The surface that the binder covers on this RpiB/LacA/LacB family sugar-phosphate isomerase, from Eubacteriales, is formed by helical segments and the loops beside them. It mixes nonpolar side chains with charged ones and includes several glycines. All structures and outcomes here are computed, and no binding has been measured.

The target sequence, which may be one domain of the protein, is: MKKHFENKKFVMASELSGYGLKEILKKYYSGKGYEIIDVGTTDPENPVSYYDAGAKAAEAVRDGAAEFGIVICGTGMGVCMAANRIPGIYCSICESIHTAKLARQINNANVLALGANIVAPELAKAMADTFIETDFLEGFPASEHDGLVEAIERLGEIERTAYTKYYA

The binder is an 86-residue minibinder that starts as: MEGLSEEERALAKKYARKIMSALDRLVAGEEDDIKIIFEITGYINLFKANDLDEVYNKLYSIKQNAETYEEMHDKMYEVLEEVMKS

A model of the two together, with the target as the first chain:
Amino acid sequence: MKKHFENKKFVMASELSGYGLKEILKKYYSGKGYEIIDVGTTDPENPVSYYDAGAKAAEAVRDGAAEFGIVICGTGMGVCMAANRIPGIYCSICESIHTAKLARQINNANVLALGANIVAPELAKAMADTFIETDFLEGFPASEHDGLVEAIERLGEIERTAYTKYYA
Amino acid sequence: MEGLSEEERALAKKYARKIMSALDRLVAGEEDDIKIIFEITGYINLFKANDLDEVYNKLYSIKQNAETYEEMHDKMYEVLEEVMKS
Repeated sequence: MKKHFENKKFVMASELSGYGLKEILKKYYSGKGYEIIDVGTTDPENPVSYYDAGAKAAEAVRDGAAEFGIVICGTGMGVCMAANRIPGIYCSICESIHTAKLARQINNANVLALGANIVAPELAKAMADTFIETDFLEGFPASEHDGLVEAIERLGEIERTAYTKYYA
Repeated sequence: MEGLSEEERALAKKYARKIMSALDRLVAGEEDDIKIIFEITGYINLFKANDLDEVYNKLYSIKQNAETYEEMHDKMYEVLEEVMKS
């Protein structure tokens, strides 16, 4: 189970209302030496919908093109829902630095969802910095690690069972 | 606006026109106002993305503090008309 993001490379996506915040973050992280895979929207005259933005970013993470992703729409809710349809994706919508940290520490989230109408750009930078820099299990004593890992494994079992039960 | 290329100025003017159009629709009152506010926010953020922080700060402050859509419209137009003159 991956605990740490090793590479300065990640995927970003947004629909139109999140495009400005995506471009702000893309510029910020490019200046910090990150390589950013931008799966859209890249042209605001031809925007990507929130469901395609979320799914495309999640697929890039699922397929191993990036270790993690940041997805943005107006509230963050739509892109988060879309990303979580892709197996193995744990997208967390966050509205604070504290929840961005806990999403990593407790849930090993691999996609951060942001609402461009909810968080201002400077808060988004701080939240994303925290998300990227925080490891799974960080700040927990070793005696709690097995339980936290088991919880993530149980979420995977729930996902597989649900697909078999409702779609197979 | 000093130091911007012609392309950068044209882009800023494009974003300004988009916000003006959205503000007109907002005060007309016949569309989903939350959706229009999201659209306005998106274009305001593009000024910050293009290093136009002074314009961004003015527009964002108006968005947060205007008590009516008419006030938001009129105050943002003052800022945006300065962009159009650049």

Each variant is built on the current lead, the best design so far. The starting design is the first lead, although it cannot be placed on the target with confidence.

L46K, when placed in the current lead, is predicted to shift binding unfavorably. The replacement puts a flexible, positively charged side chain where the binder's second helix had a nonpolar one. Neither design has a reliable placement, so contacts cannot explain the difference.

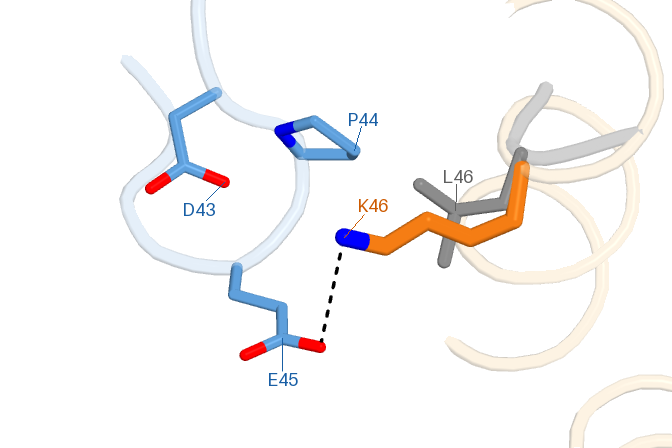
L46K near target Asp43, Pro44 and Glu45, with the old binder laid onto the new pose, the old side chain in gray, the new one in orange and target residues in blue. Throughout, dashed lines are the polar contacts of just the one model drawn; the text follows the consensus of the predictions, so the two can differ.

The binder bearing N45E is expected to engage the target less tightly than the current lead does. A neutral amide in the second helix becomes a longer, negatively charged side chain. The binding arrangement remains uncertain, and Leu46 and Asn45 both stay.

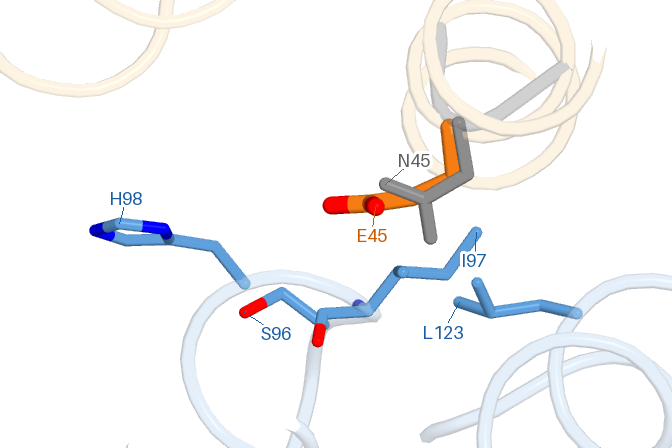
N45E near target Ser96, Ile97, His98 and Leu123, with the old binder laid onto the new pose.

Set against the current lead, F38S is predicted to underperform. Serine removes a large aromatic surface from the second helix and is a poorer helix former. Either change could matter, but there is no dependable model of the complex in which to check.

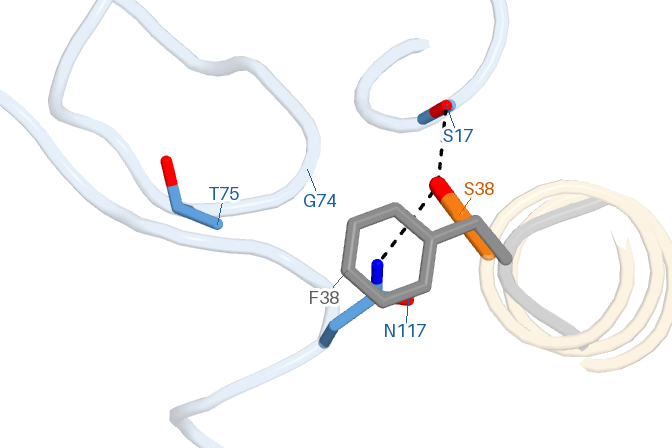
F38S with target Ser17, Gly74, Thr75 and Asn117.

D51T shifts predicted binding for the worse. It removes a negative charge from the loop after the binder's second helix and introduces a branched, neutral side chain. With the binder's position still unresolved, the cause is unknown.

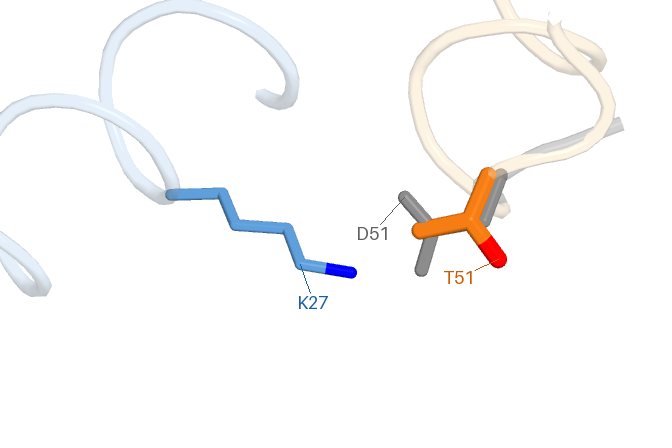
D51T with target Lys27.

The variant carrying K14E/F38Y is modelled to bind less tightly than the current lead. One replacement reverses a charge in the first helix, and the other adds a hydroxyl to the ring at position 38. No trustworthy complex emerges, and their effects cannot be separated.

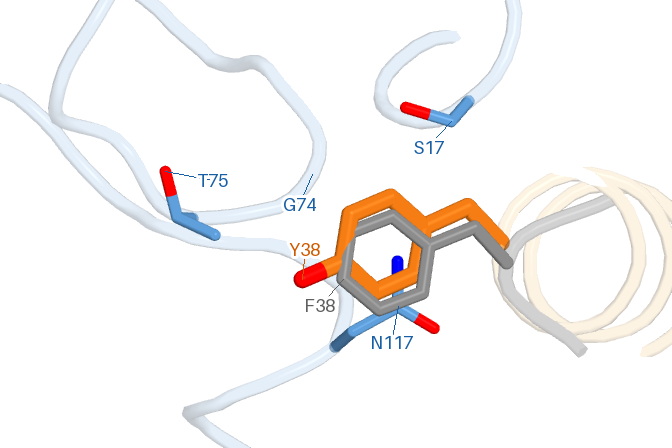
The F38Y replacement of K14E/F38Y, with target Ser17, Gly74, Thr75 and Asn117.

K18R/F38M falls short of the current lead in the prediction. Arginine preserves the positive charge in the first helix, while methionine keeps position 38 nonpolar but trades a rigid ring for a flexible chain. These fairly conservative changes leave the placement as unclear as before.

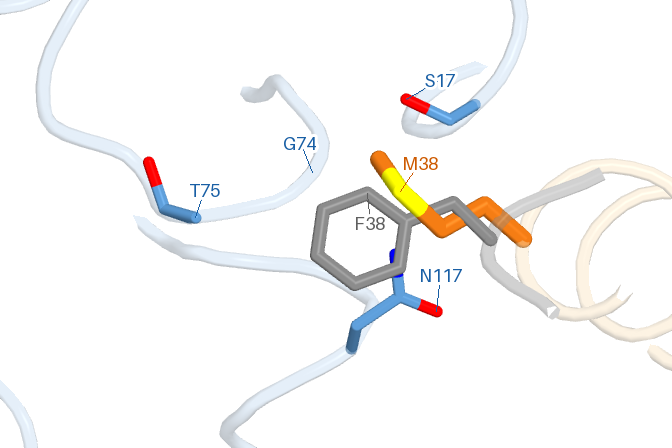
The F38M replacement of K18R/F38M, with target Ser17, Gly74, Thr75 and Asn117.

Introducing L46F moves computed binding in an unfavorable direction. The position remains hydrophobic but becomes larger and flatter. Again there are no reliable contacts to interpret, and the starting design remains the lead.

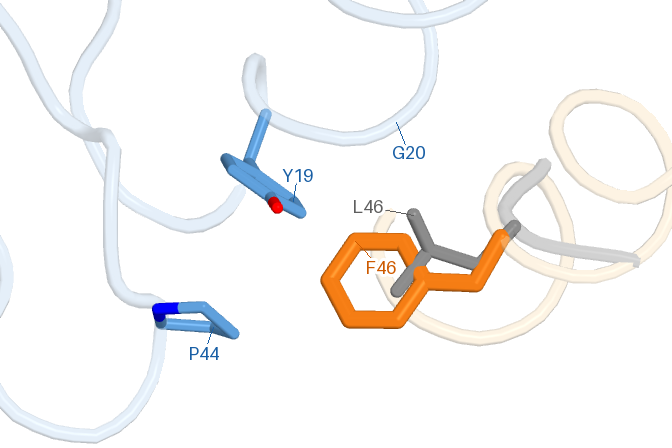
L46F with target Tyr19, Gly20 and Pro44.

The binder bearing Y56W is predicted to engage the target more tightly than the current lead does. The complex now takes on a well-defined arrangement, with Trp56 of the binder's third helix resting against target Pro121. Proline rings stack well on aromatic faces, and the broader indole plausibly offers a better seat than tyrosine.

This variant becomes the current lead, and its interface can be read. Along the binder's second helix, Phe38 lies against target Gly74, Thr75 and Asn117, and Leu46 against target Tyr19, Gly20 and Glu23.

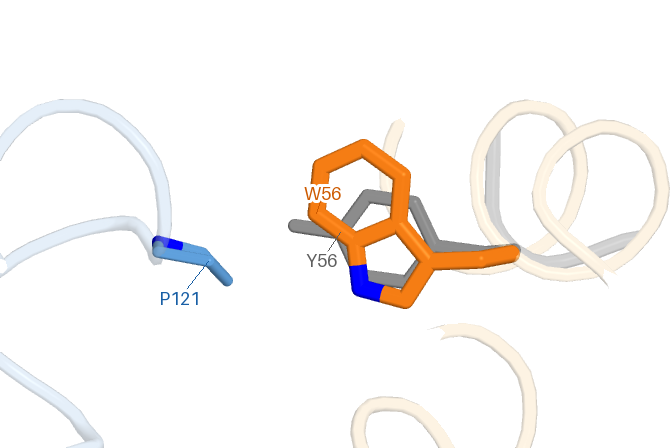
Y56W with target Pro121.

Compared with this new lead, F38Y is expected to perform worse. The packing of Phe38 on target Gly74, Thr75 and Asn117 gives way to a complex that can no longer be placed reliably. Only a hydroxyl has been added, which suggests that the site has little room or no good partner for a polar ring tip.

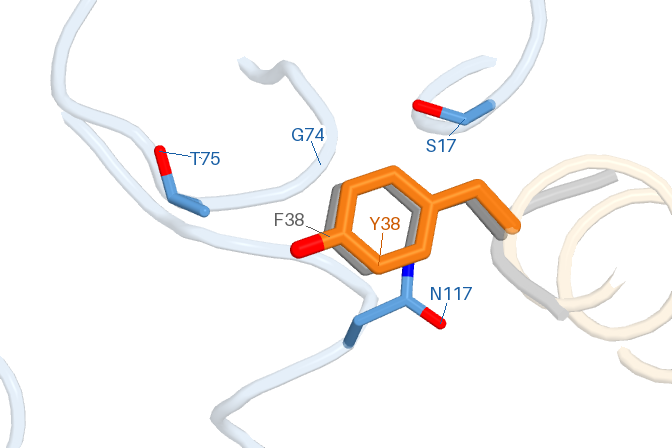
F38Y with target Ser17, Gly74, Thr75 and Asn117.

F38W/L46P, placed in the current lead, shifts predicted binding sharply downward. Both the ring that met target Gly74, Thr75 and Asn117 and the leucine that met Tyr19, Gly20 and Glu23 are replaced, and the defined arrangement is lost. Tryptophan may be too bulky, and proline may distort the helix, but the pair does not reveal which matters more.

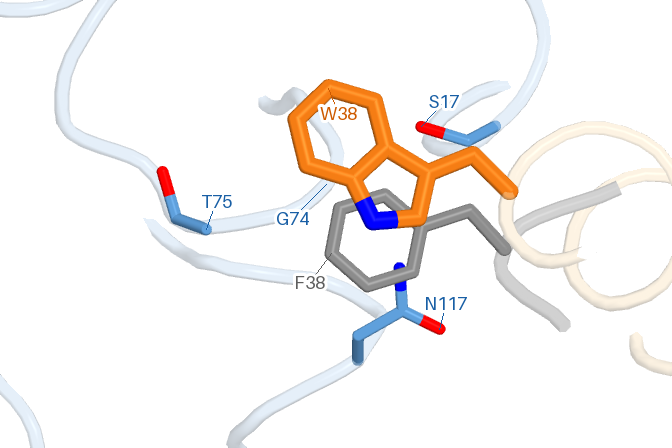
The F38W replacement of F38W/L46P, with target Ser17, Gly74, Thr75 and Asn117.

With K48Y/A49E, the binder is modelled to hold the target far less tightly than the current lead does. In the lead's second helix, Lys48 lies on target Ile24 and Pro121 and forms a salt bridge with Glu122, though it is also near the like charge of Lys125. Binder Ala49 fits against target Glu23 and Ile24. The variant has no dependable placement. A glutamate at 49 could crowd this spot and repel Glu23, but the salt bridge from position 48 is removed at the same time.

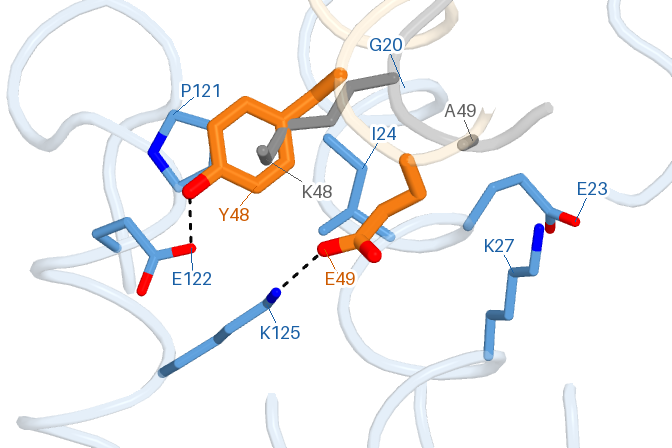
K48Y/A49E with target Gly20, Glu23, Ile24, Lys27, Pro121, Glu122 and Lys125.

Y43W/K48Y outperforms the current lead in the prediction. Binder Tyr43, in the second helix, made no consistent contact, whereas Trp43 reaches Pro44 in a target loop. Tyr48 keeps the packing on target Ile24 and Pro121, extends it to Lys125, and hydrogen bonds to both Glu122 and Lys125. A neutral ring with a hydroxyl seems well suited to a nonpolar patch bordered by opposite charges. Elsewhere, binder Tyr60 loses its packing on target Ala120.

Both replacements are carried forward, and neither can claim the gain alone. Since Tyr48 is accommodated here, Glu49 becomes the likelier culprit in the preceding variant.

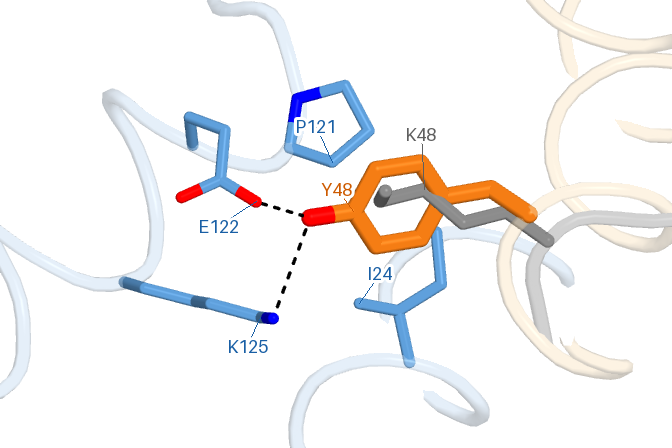
The K48Y replacement of Y43W/K48Y, with target Ile24, Pro121, Glu122 and Lys125.

Adding Y48L/Y60H to the current lead changes computed binding unfavorably. Leu48 still covers target Ile24 and Pro121, but gives up the packing on Lys125 and the hydrogen bonds to Glu122 and Lys125. In the third helix, His60 only grazes target Ala120, as Tyr60 did. The contacts therefore point to position 48, although an effect of the histidine cannot be excluded.

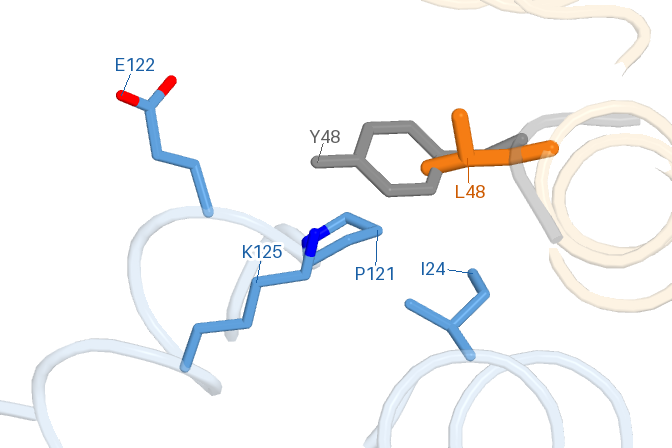
The Y48L replacement of Y48L/Y60H, with target Ile24, Pro121, Glu122 and Lys125.

The binder bearing F38P is expected to engage the target much less tightly than the current lead does. The aromatic contact with target Gly74, Thr75 and Asn117 is removed, and the binder's position becomes uncertain. Proline also lacks the backbone NH used in helical hydrogen bonding, so it may disturb the helix that carries most of the interface.

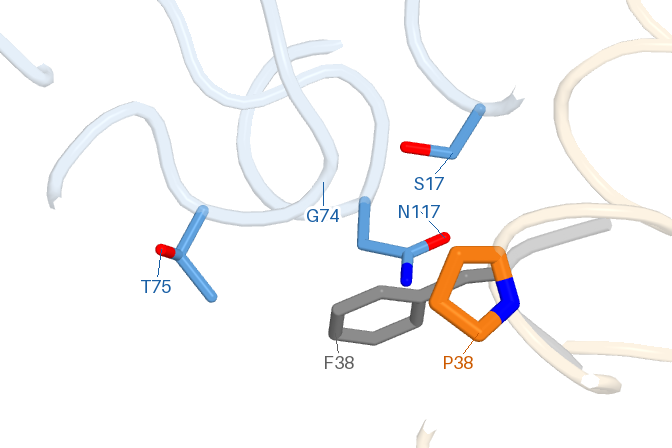
F38P with target Ser17, Gly74, Thr75 and Asn117.

F38Y, now tested alongside Trp43 and Tyr48, is predicted to underperform the current lead. This time the complex stays well defined. Tyr38 meets the same target Gly74, Thr75 and Asn117 as phenylalanine, and binder Tyr60 regains its packing on target Ala120. These contacts do not account for the decline. One possibility is that the hydroxyl is partly shielded from water without gaining a hydrogen bond in return.

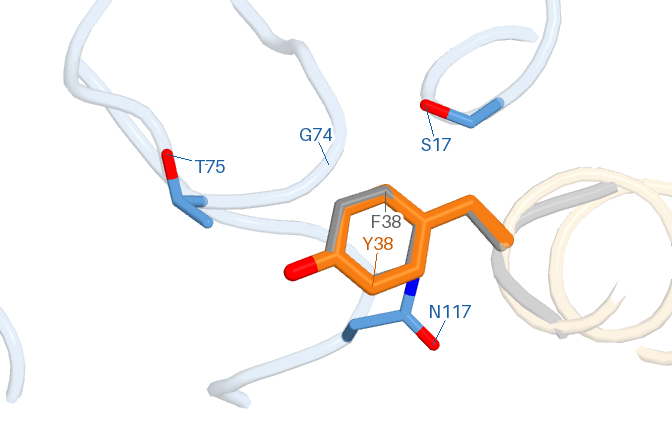
F38Y in the Trp43 and Tyr48 background, with target Ser17, Gly74, Thr75 and Asn117.

Y48L/D51L, when placed in the current lead, is predicted to weaken binding greatly. Leucines can supply neither the hydrogen bonds from Tyr48 to target Glu122 and Lys125 nor the salt bridge from the binder's loop residue Asp51 to target Lys27. The placement is no longer reliable. Because Leu48 allowed a defined complex when paired with His60, losing Asp51 probably adds to the damage.

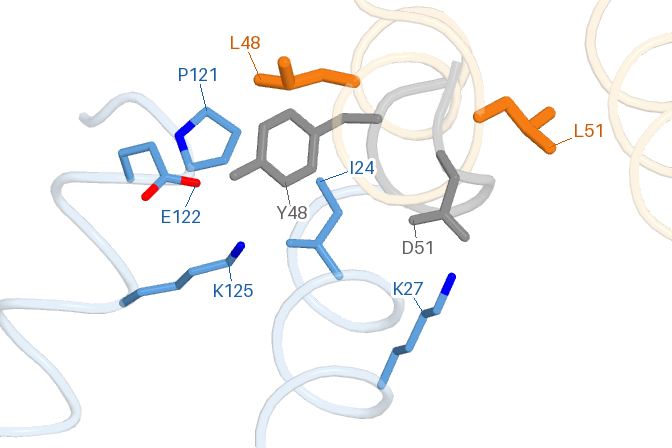
Y48L/D51L with target Ile24, Lys27, Pro121, Glu122 and Lys125.

The variant carrying G42S is modelled to bind far more tightly than the current lead. Gly42, in the binder's second helix, only brushed target Ser17 and Gly20. Ser42 packs against Ser17 and hydrogen bonds to the backbone of target Leu16, Tyr19 and Gly20. Its neighbors gain as well, with binder Phe38 reaching target Ser17 and binder Trp43 reaching target Leu16.

Backbone groups near the start of a helix, as these target residues are, often lack partners, and a small hydroxyl side chain can satisfy them without pushing the proteins apart. Replacing glycine may also steady the binder's helix. Ser42 is carried forward.

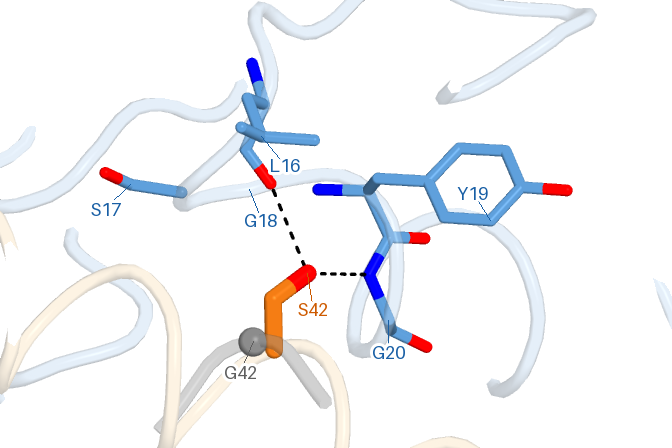
G42S with target Leu16, Ser17, Gly18, Tyr19 and Gly20.

Against this lead, L46H is computed to perform far worse. Leu46 lay on target Tyr19, Gly20 and Glu23, and with histidine there the binder has no credible placement. Lysine, phenylalanine and, in a pair, proline also fared worse at this position, which suggests that both the shape and the nonpolar character of leucine matter. Leu46 is retained.

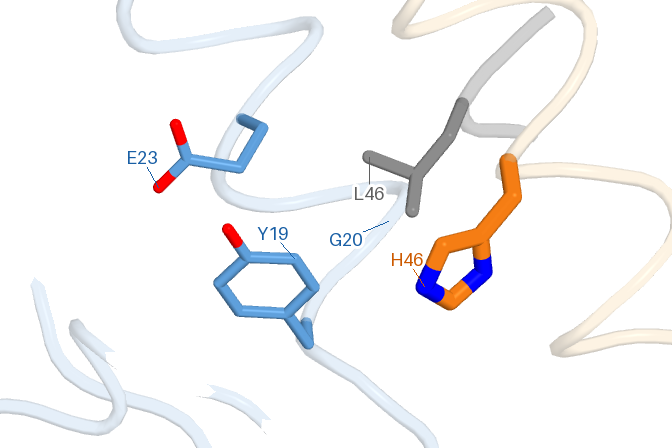
L46H with target Tyr19, Gly20 and Glu23.

The best design overall is G42S/Y43W/K48Y/Y56W. It is predicted to bind far better than the starting design, with a confidently modelled interface, and its sequence is: MEGLSEEERALAKKYARKIMSALDRLVAGEEDDIKIIFEITSWINLFYANDLDEVWNKLYSIKQNAETYEEMHDKMYEVLEEVMKS

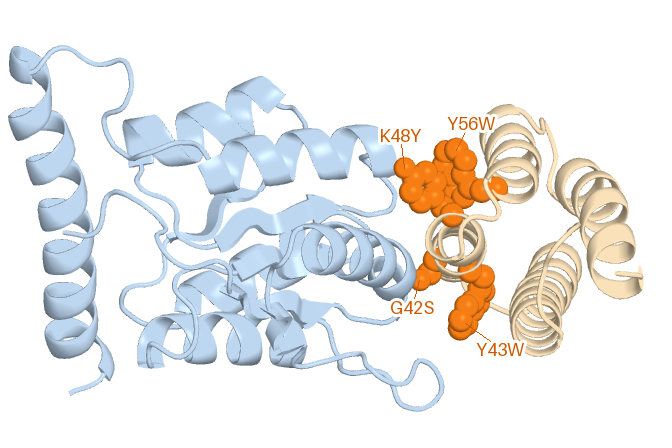
The whole final complex, with the target in pale blue, the binder in pale orange and the side chains that differ from the start as orange spheres.

For this target, the predictions favor a binder whose second helix carries most of the interface. They favor a small hydroxyl at binder position 42, where serine meets the backbone of target Leu16, Tyr19 and Gly20. On either side, they favor phenylalanine at 38, against target Ser17, Gly74, Thr75 and Asn117, and leucine at 46, against target Tyr19, Gly20 and Glu23. Broad aromatic rings suit the target's prolines, with Trp56 on Pro121 and Trp43 on Pro44 and Leu16. Tyr48 combines packing on target Ile24 and Pro121 with hydrogen bonds to Glu122 and Lys125, although its benefit is seen only together with Trp43.

Around this core, the models support a small residue at binder position 49 and an aspartate at 51 to pair with target Lys27. Binder Asn45 lies on target Gly20 and Ile24. Binder Lys18 forms a salt bridge with target Glu45, and binder Thr41 hydrogen bonds to target Asn117, but neither is tested on its own. The predictions disfavor proline within the second helix, departures from Phe38 or Leu46 (even one added hydroxyl at 38), and probably also glutamate at 49 and leucine in place of the polar partners at 48 and 51.